# Fitting a minibinder to a loop-rich protein surface

How can a small protein cover exposed nonpolar groups while accommodating the charges beside them? This site on the phosphatidylethanolamine-binding protein from Methanosarcinales posed that problem, with prolines, cysteines and phenylalanines set among acidic and basic residues, mostly in loops. All structures here were computed, and each outcome was a prediction from scoring a modelled interface, with nothing measured.

Target sequence: MENDKENTFTISTNSFENNGEIPSRYTCEGDNINPELIPGILPEDAKSLVLIVDDPDAPRGTFTHWIIWNIEPGSIINEDTIPGVQGLNDFKTKEYAGPCPPSGTHRYFFRIYALDTMLDLESGSTRPILEQAMQDHIIAEAELMGTYSRE

Starting minibinder, 92 residues: GKISEILEPDGVSEKILNVILKKFELAQKKYDGVKEEKVLAGQVDYDPKTKIYHVLLAYEKDGEYYFLYIDFYDDEDVDSEDDSGIKTTKRR

A model of the two together, with the target as the first chain:
């Protein structure tokens, strides 16, 4: 079986383990900046990456915290950086908005997609518009999950 | 923006909305720069085990982004002056 995780498209961070707690630095209770994100082995045909950060546990359903596209493949995404074109999150801003659950422990997913194209979308586009533009261009995807509860 | 419109998708009763609005008035006394027109987004969660409403509002002040928490029991009187469940978390 060819299940060596080092040879597949992944996303990881040095800031927390998959399924682990997100440090407050990356949340609304700290510096509210994106963590470092490390894509794994890229598909040969990857032309760009898309990152979507969301909370499926929010009271009214999935709440989007960050969307960003046209990320250059092959680079680490440094903390507190804008590595591509940003769209509108559900706080009605274009910037990363870190975990900020009103109560309880929520799961936050850092979803990464490798695309075979660049996208021609304007800054501030919404998630449905982004997802429509990604259709038929996704060649790999992966996710990293962290949890957070307010202090 | 208008808190009633921002929180409409959460479907709270008019009674609970009026408590939230009163707590928001108390927040305005407790913290500088809390203004309804500067509220951008919000969520309401109700925990039936503790019987506490948890309200989160995101607001802007002087170009910076803040989070306002408003927690109260589901039997809170709309005229209550209790602000112990109100706090803000500064962004940067």
């Amino acid at each position: 079986m060819e299940n060596d995780k080092e040879n597949t498209f992944t996303i990881s961070t040095n800031s927390f383990e998959n399924n682990g707690e997100i440090p407050s630095r990356y949340t609304c209770e700290g510096d509210n900046i994106n963590p470092e994100l490390i894509p794994g082995i890229l598909p040969e045909d990857a032309k760009s990456l898309v990152l979507i950060v969301d909370d499926p546990d929010a009271p009214r359903g999935t709440f989007t915290h960050w969307i960003i596209w046209n990320i250059e493949p092959g680079s680490i995404i440094n903390e507190d950086t804008i590595p591509g074109v940003q769209g509108l999150n559900d706080f009605k801003t274009k910037e990363y908005a870190g975990p900020c659950p009103p109560s309880g422990t929520h799961r936050y997913f850092f979803r990464i997609y490798a695309l075979d194209t660049m996208l021609d979308l304007e800054s501030g586009s919404t998630r449905p518009i982004l997802e429509q533009a990604m259709q038929d261009h996704i060649i790999a995807e992966a996710e990293l999950m962290g949890t957070y509860s307010r202090e | 923006g208008k808190i009633s419109e921002i929180l409409e998708p959460d479907g709270v009763s008019e009674k609970i909305l009026n408590v939230i609005l009163k707590k928001f008035e108390l927040a305005q006394k407790k913290y500088d720069g809390v203004k309804e027109e500067k509220v951008l987004a919000g969520q309401v969660d109700y925990d039936p085990k503790t019987k506490i409403y948890h309200v989160l509002l995101a607001y802007e002040k002087d170009g910076e982004y803040y989070f306002l928490y408003i927690d109260f029991y589901d039997d809170e009187d709309v005229d209550s002056e209790d602000d112990s469940g109100i706090k803000t978390t500064k962004r940067r």

Each step altered the current lead, meaning the best design so far. Residues belong to the binder unless marked as the target's.

## Strands 2 to 4 and the tail

The first step, Y69L in strand 3, left computed binding about the same. Tyrosine had rested against target C100 and R150, and leucine kept only the latter. New contacts may have compensated: H54 hydrogen-bonded to the backbone of target P102, and T89 met target C28. The starting design remained the current lead.

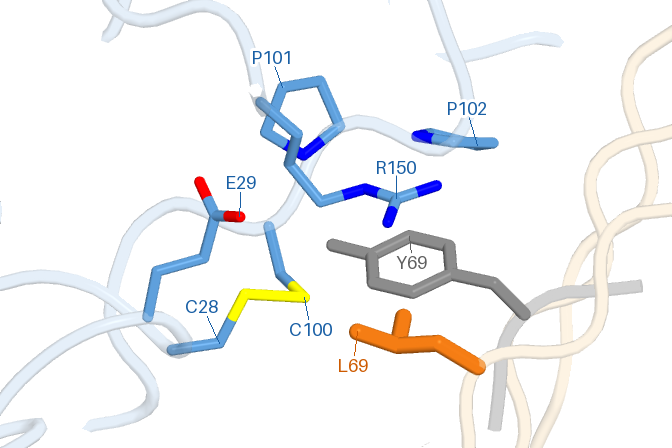
Y69L near target C28, E29, C100, P101, P102 and R150, with the old side chain gray, the new one orange and target residues blue. Only one of the repeated predictions is pictured each time, with dashes for its possible hydrogen bonds; the text counts only contacts that most of the models share.

D71N, also in strand 3, ranked lower. Aspartate had formed a salt bridge with target R150, whereas the asparagine could not be placed reliably. The two side chains are similar in size, so the missing negative charge was the likely cause.

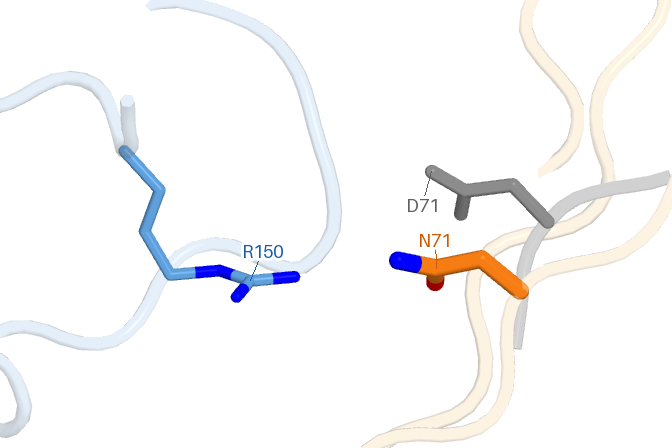
D71N beside target R150.

In strand 4, T89H made no appreciable difference to the ranking and was not kept. Threonine had only grazed target C28, and histidine merely brushed target C28 and G30, suggesting that the larger ring found little to hold.

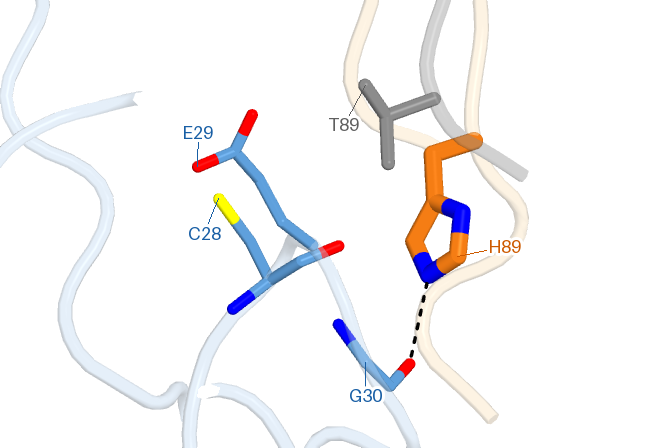
T89H with target C28, E29 and G30.

H54K+R91I, in strand 2 and the tail loop, brought a predicted loss. Lysine preserved histidine's packing against target P102 and S103 but put a positive charge near target R150. Isoleucine exchanged arginine's faint contacts with target C28, D31 and N32 for packing on target A97. Elsewhere, L40 gained target K92 and Q43 lost target F63. Charge repulsion was plausible, although neither replacement was tested alone.

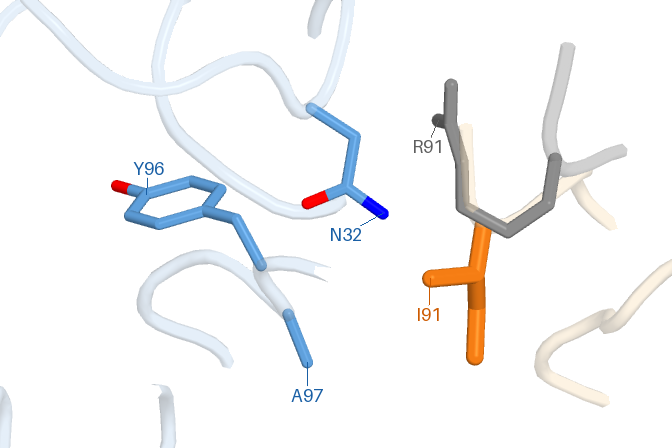
R91I with target N32, Y96 and A97, the old binder laid onto the new pose.

## Strand 1 and helix 1

With A41R in strand 1, computed binding went down sharply. Alanine had sat against the ring of target F91, and no dependable pose emerged for arginine. A space suited to a methyl group probably could not accept a long, charged side chain.

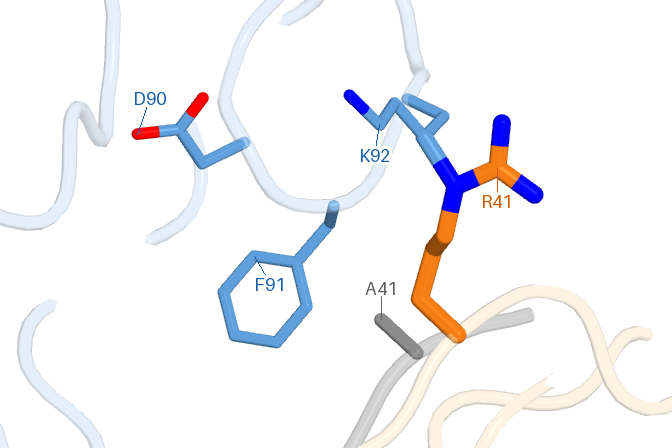
A41R near target D90, F91 and K92.

D10Y in helix 1 ranked higher and became the current lead. Aspartate's salt bridge with target R60 gave way to tyrosine packing against target P59 and R60, while P9 gained a backbone hydrogen bond to that arginine. An aromatic ring can lie against both proline and arginine, which may have been worth more than an ion pair competing with water.

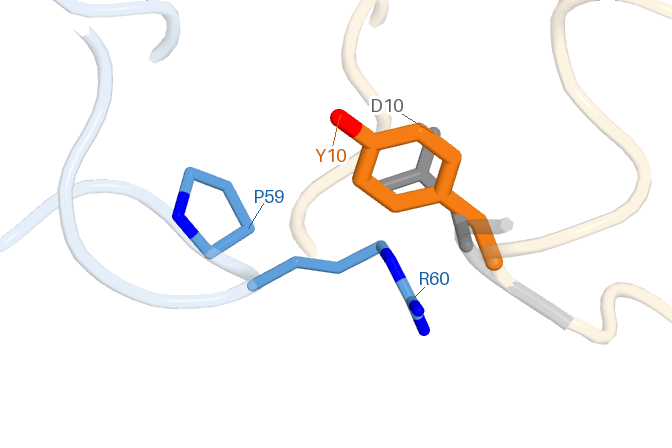
D10Y beside target P59 and R60.

## Across the face of the sheet

Y65H in strand 3 was inferior by the score to the current lead. Histidine retained tyrosine's contact with target T93 and added packing and a hydrogen bond to target E95, while Y69 reached target C28. However, Q43 lost target P59 and L56 lost target P102. The new hydrogen bond apparently did not repay the changes elsewhere.

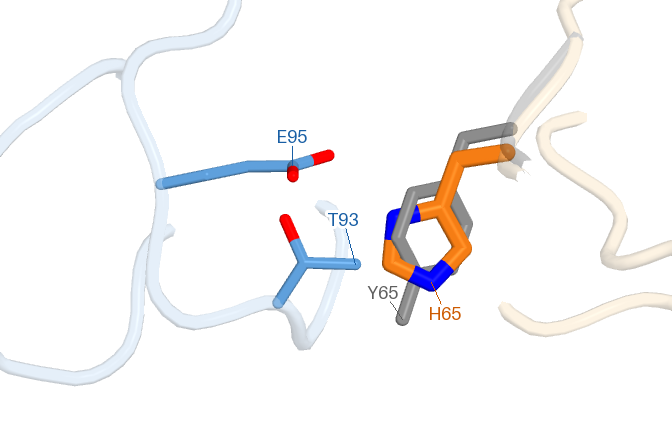
Y65H with target T93 and E95.

Y10E+F67L, in helix 1 and strand 3, produced a large predicted loss. Y10 had covered target P59 and R60, and F67 had nestled among target C28, F91 and C100. Neither new side chain could be positioned with confidence. Removing both rings probably cost substantial packing, but their separate shares remained unknown.

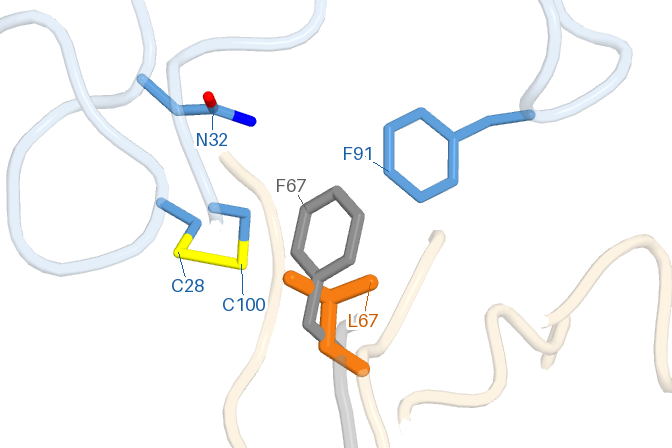
F67L among target C28, N32, F91 and C100.

L56Q in strand 2 was predicted to destabilize the complex severely. Leucine had packed against target F91, C100 and P102. Glutamine instead made a hydrogen bond to the backbone of target C100, and Q43 lost target P59. Burying an amide means stripping away its water, and the new bond seemed a poor substitute for nonpolar packing.

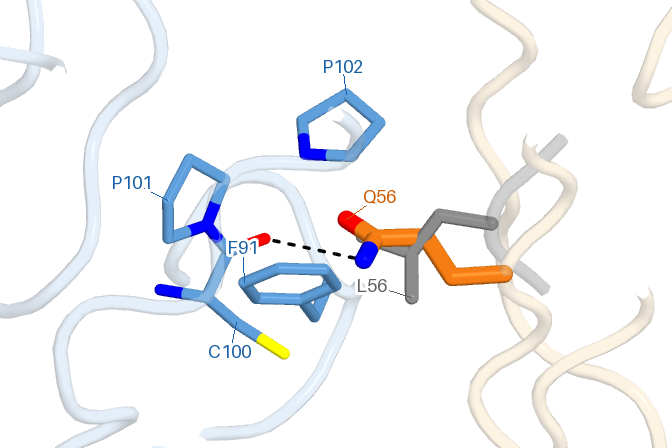
L56Q with target F91, C100, P101 and P102.

L40E in strand 1 ranked far lower. Leucine and glutamate alike only skimmed target F91, K92 and T93, although L56 lost its contact with target P102. These small differences did not explain so large a drop.

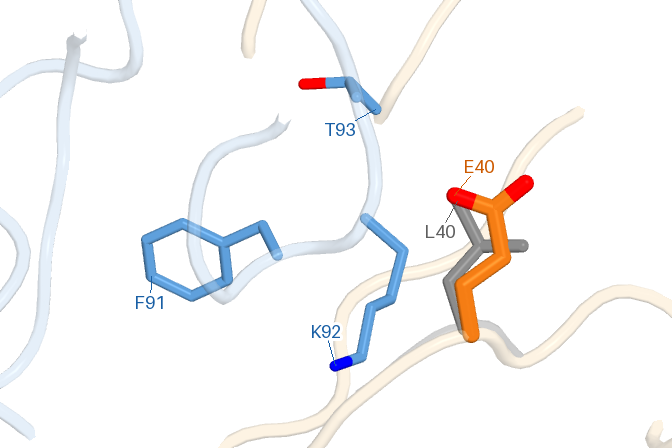
L40E near target F91, K92 and T93.

Back in strand 2, L56A sent computed binding steeply down. Leucine had spanned target F91, C100 and P102, whereas the modelling gave no trustworthy placement for alanine. Together with L56Q, this suggested that the position needed both bulk and nonpolar character.

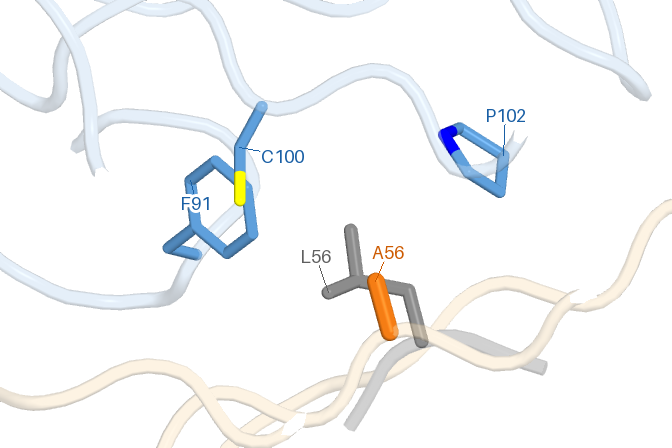
L56A with target F91, C100 and P102.

## Strand 3 and the tail

Y69F+R91G, in strand 3 and the tail, gave a predicted gain, and both replacements joined Y10 in the current lead. In the preceding lead, Y69 had packed only on target R150, while phenylalanine also reached target C28 and C100. R91 had contacted target N32 and formed a salt bridge with target E95, while glycine lay just within reach of target D31 and N32.

Elsewhere, H54 gained a hydrogen bond to the backbone of target P102 and R92 met target D80, but Q43 lost target P59 and L56 lost target P102. Shedding the hydroxyl may have let the ring settle against the cysteines, though the paired change left the credit unresolved.

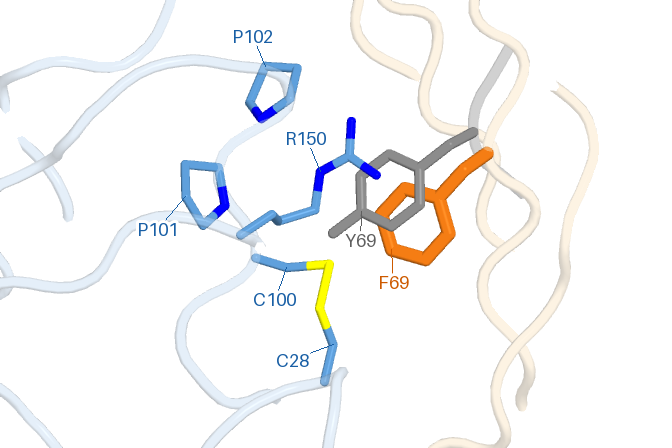
Y69F among target C28, C100, P101, P102 and R150.

Y65L in strand 3 was superior by the score and was carried forward. Tyrosine had touched target T93 and E95, and leucine kept only the threonine. Q43 regained target P59, while H54 lost its hydrogen bond to target P102, F69 lost target C28 and R92 lost target D80. The contacts offered no clear explanation. Given histidine's earlier result, a compact nonpolar side chain may simply have suited this position.

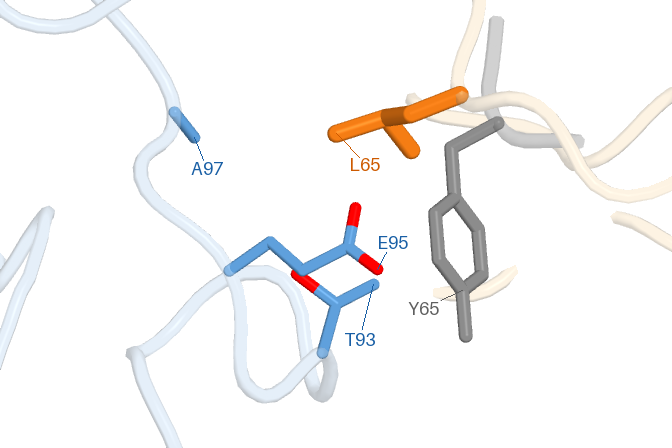
Y65L near target T93, E95 and A97.

A large predicted loss followed F69R in the same strand. Phenylalanine had lain against target C100 and R150, and the arginine's position was uncertain. Tyrosine, leucine and phenylalanine had all been accommodated here, so a positive charge facing target R150 was a likely problem.

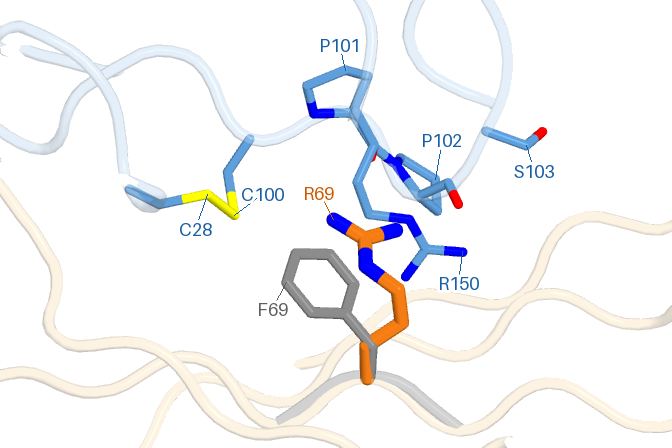
F69R with target C28, C100, P101, P102, S103 and R150, the variant laid onto the earlier design's pose.

At the tip of the tail, R92A ranked level with the current lead, which stayed in place. Arginine had made glancing contact with target D31 and N32, and alanine packed against the latter. The long, charged side chain appeared dispensable.

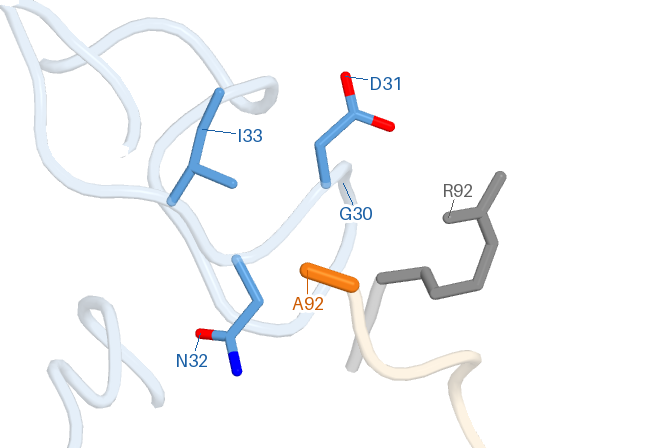
R92A near target G30, D31, N32 and I33.

## The far end of strand 1

V44I left computed binding essentially unchanged and was not adopted. Both valine and isoleucine scarcely reached target P59, so the extra carbon presumably covered little additional target surface.

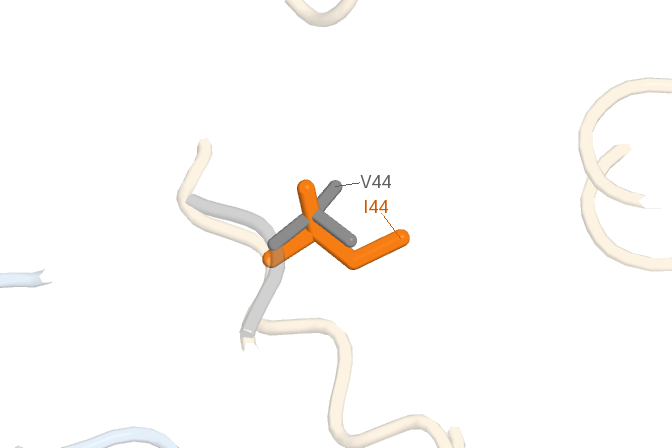
V44I, with no target residue close enough to be drawn.

Next door, D45I was about equal by the score, and the current lead kept aspartate. Isoleucine preserved the packing against target P59 and P102 but gave up the hydrogen bond to target S103, while F69 regained target C28. Either that bond contributed little or nonpolar contact offset its loss.

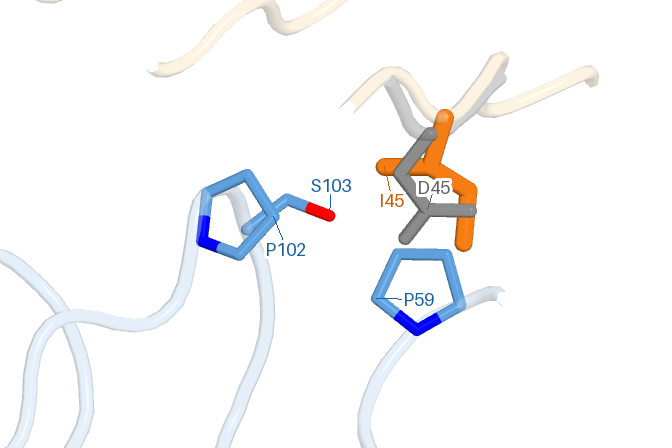
D45I beside target P59, P102 and S103.

## The whole interface

The best design overall carried D10Y+Y65L+Y69F+R91G. It ranked far higher than the start, and its interface was predicted with confidence.

Final sequence: GKISEILEPYGVSEKILNVILKKFELAQKKYDGVKEEKVLAGQVDYDPKTKIYHVLLAYEKDGELYFLFIDFYDDEDVDSEDDSGIKTTKGR

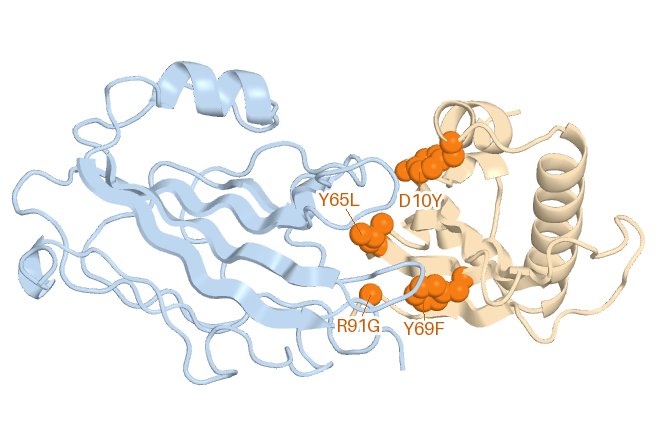
The final complex, with the target pale blue, the binder pale orange and side chains that differ from the start as orange spheres.

Against this target, the predictions favored a nonpolar sheet face. A41, L56, A58 and F67 gathered around target F91, while L56, F67 and F69 covered target C100. Small alanine was preferred to arginine at position 41, and leucine to either a shorter or a polar residue at 56. Leucine did best at 65, and position 69 suited a large, uncharged side chain. The cases for phenylalanine at 67 and 69, and for glycine at 91, rested on paired replacements.

Around that center, the two target arginines favored different partners: aromatic Y10 for target R60 and its neighboring proline, and acidic D71 for target R150. Q43, D45 and H54 covered target P102. At the rim of the final model, K87 formed a salt bridge with target E29, T89 hydrogen-bonded to the backbone of target C28, and G91 made a backbone hydrogen bond to target N32. Positions 44, 45, 89 and 92 tolerated the replacements tried without a predicted gain.

The predictions argued against neutralizing D71, placing positive charge near target R150, putting glutamate at position 40, or trading the central nonpolar packing for an isolated hydrogen bond.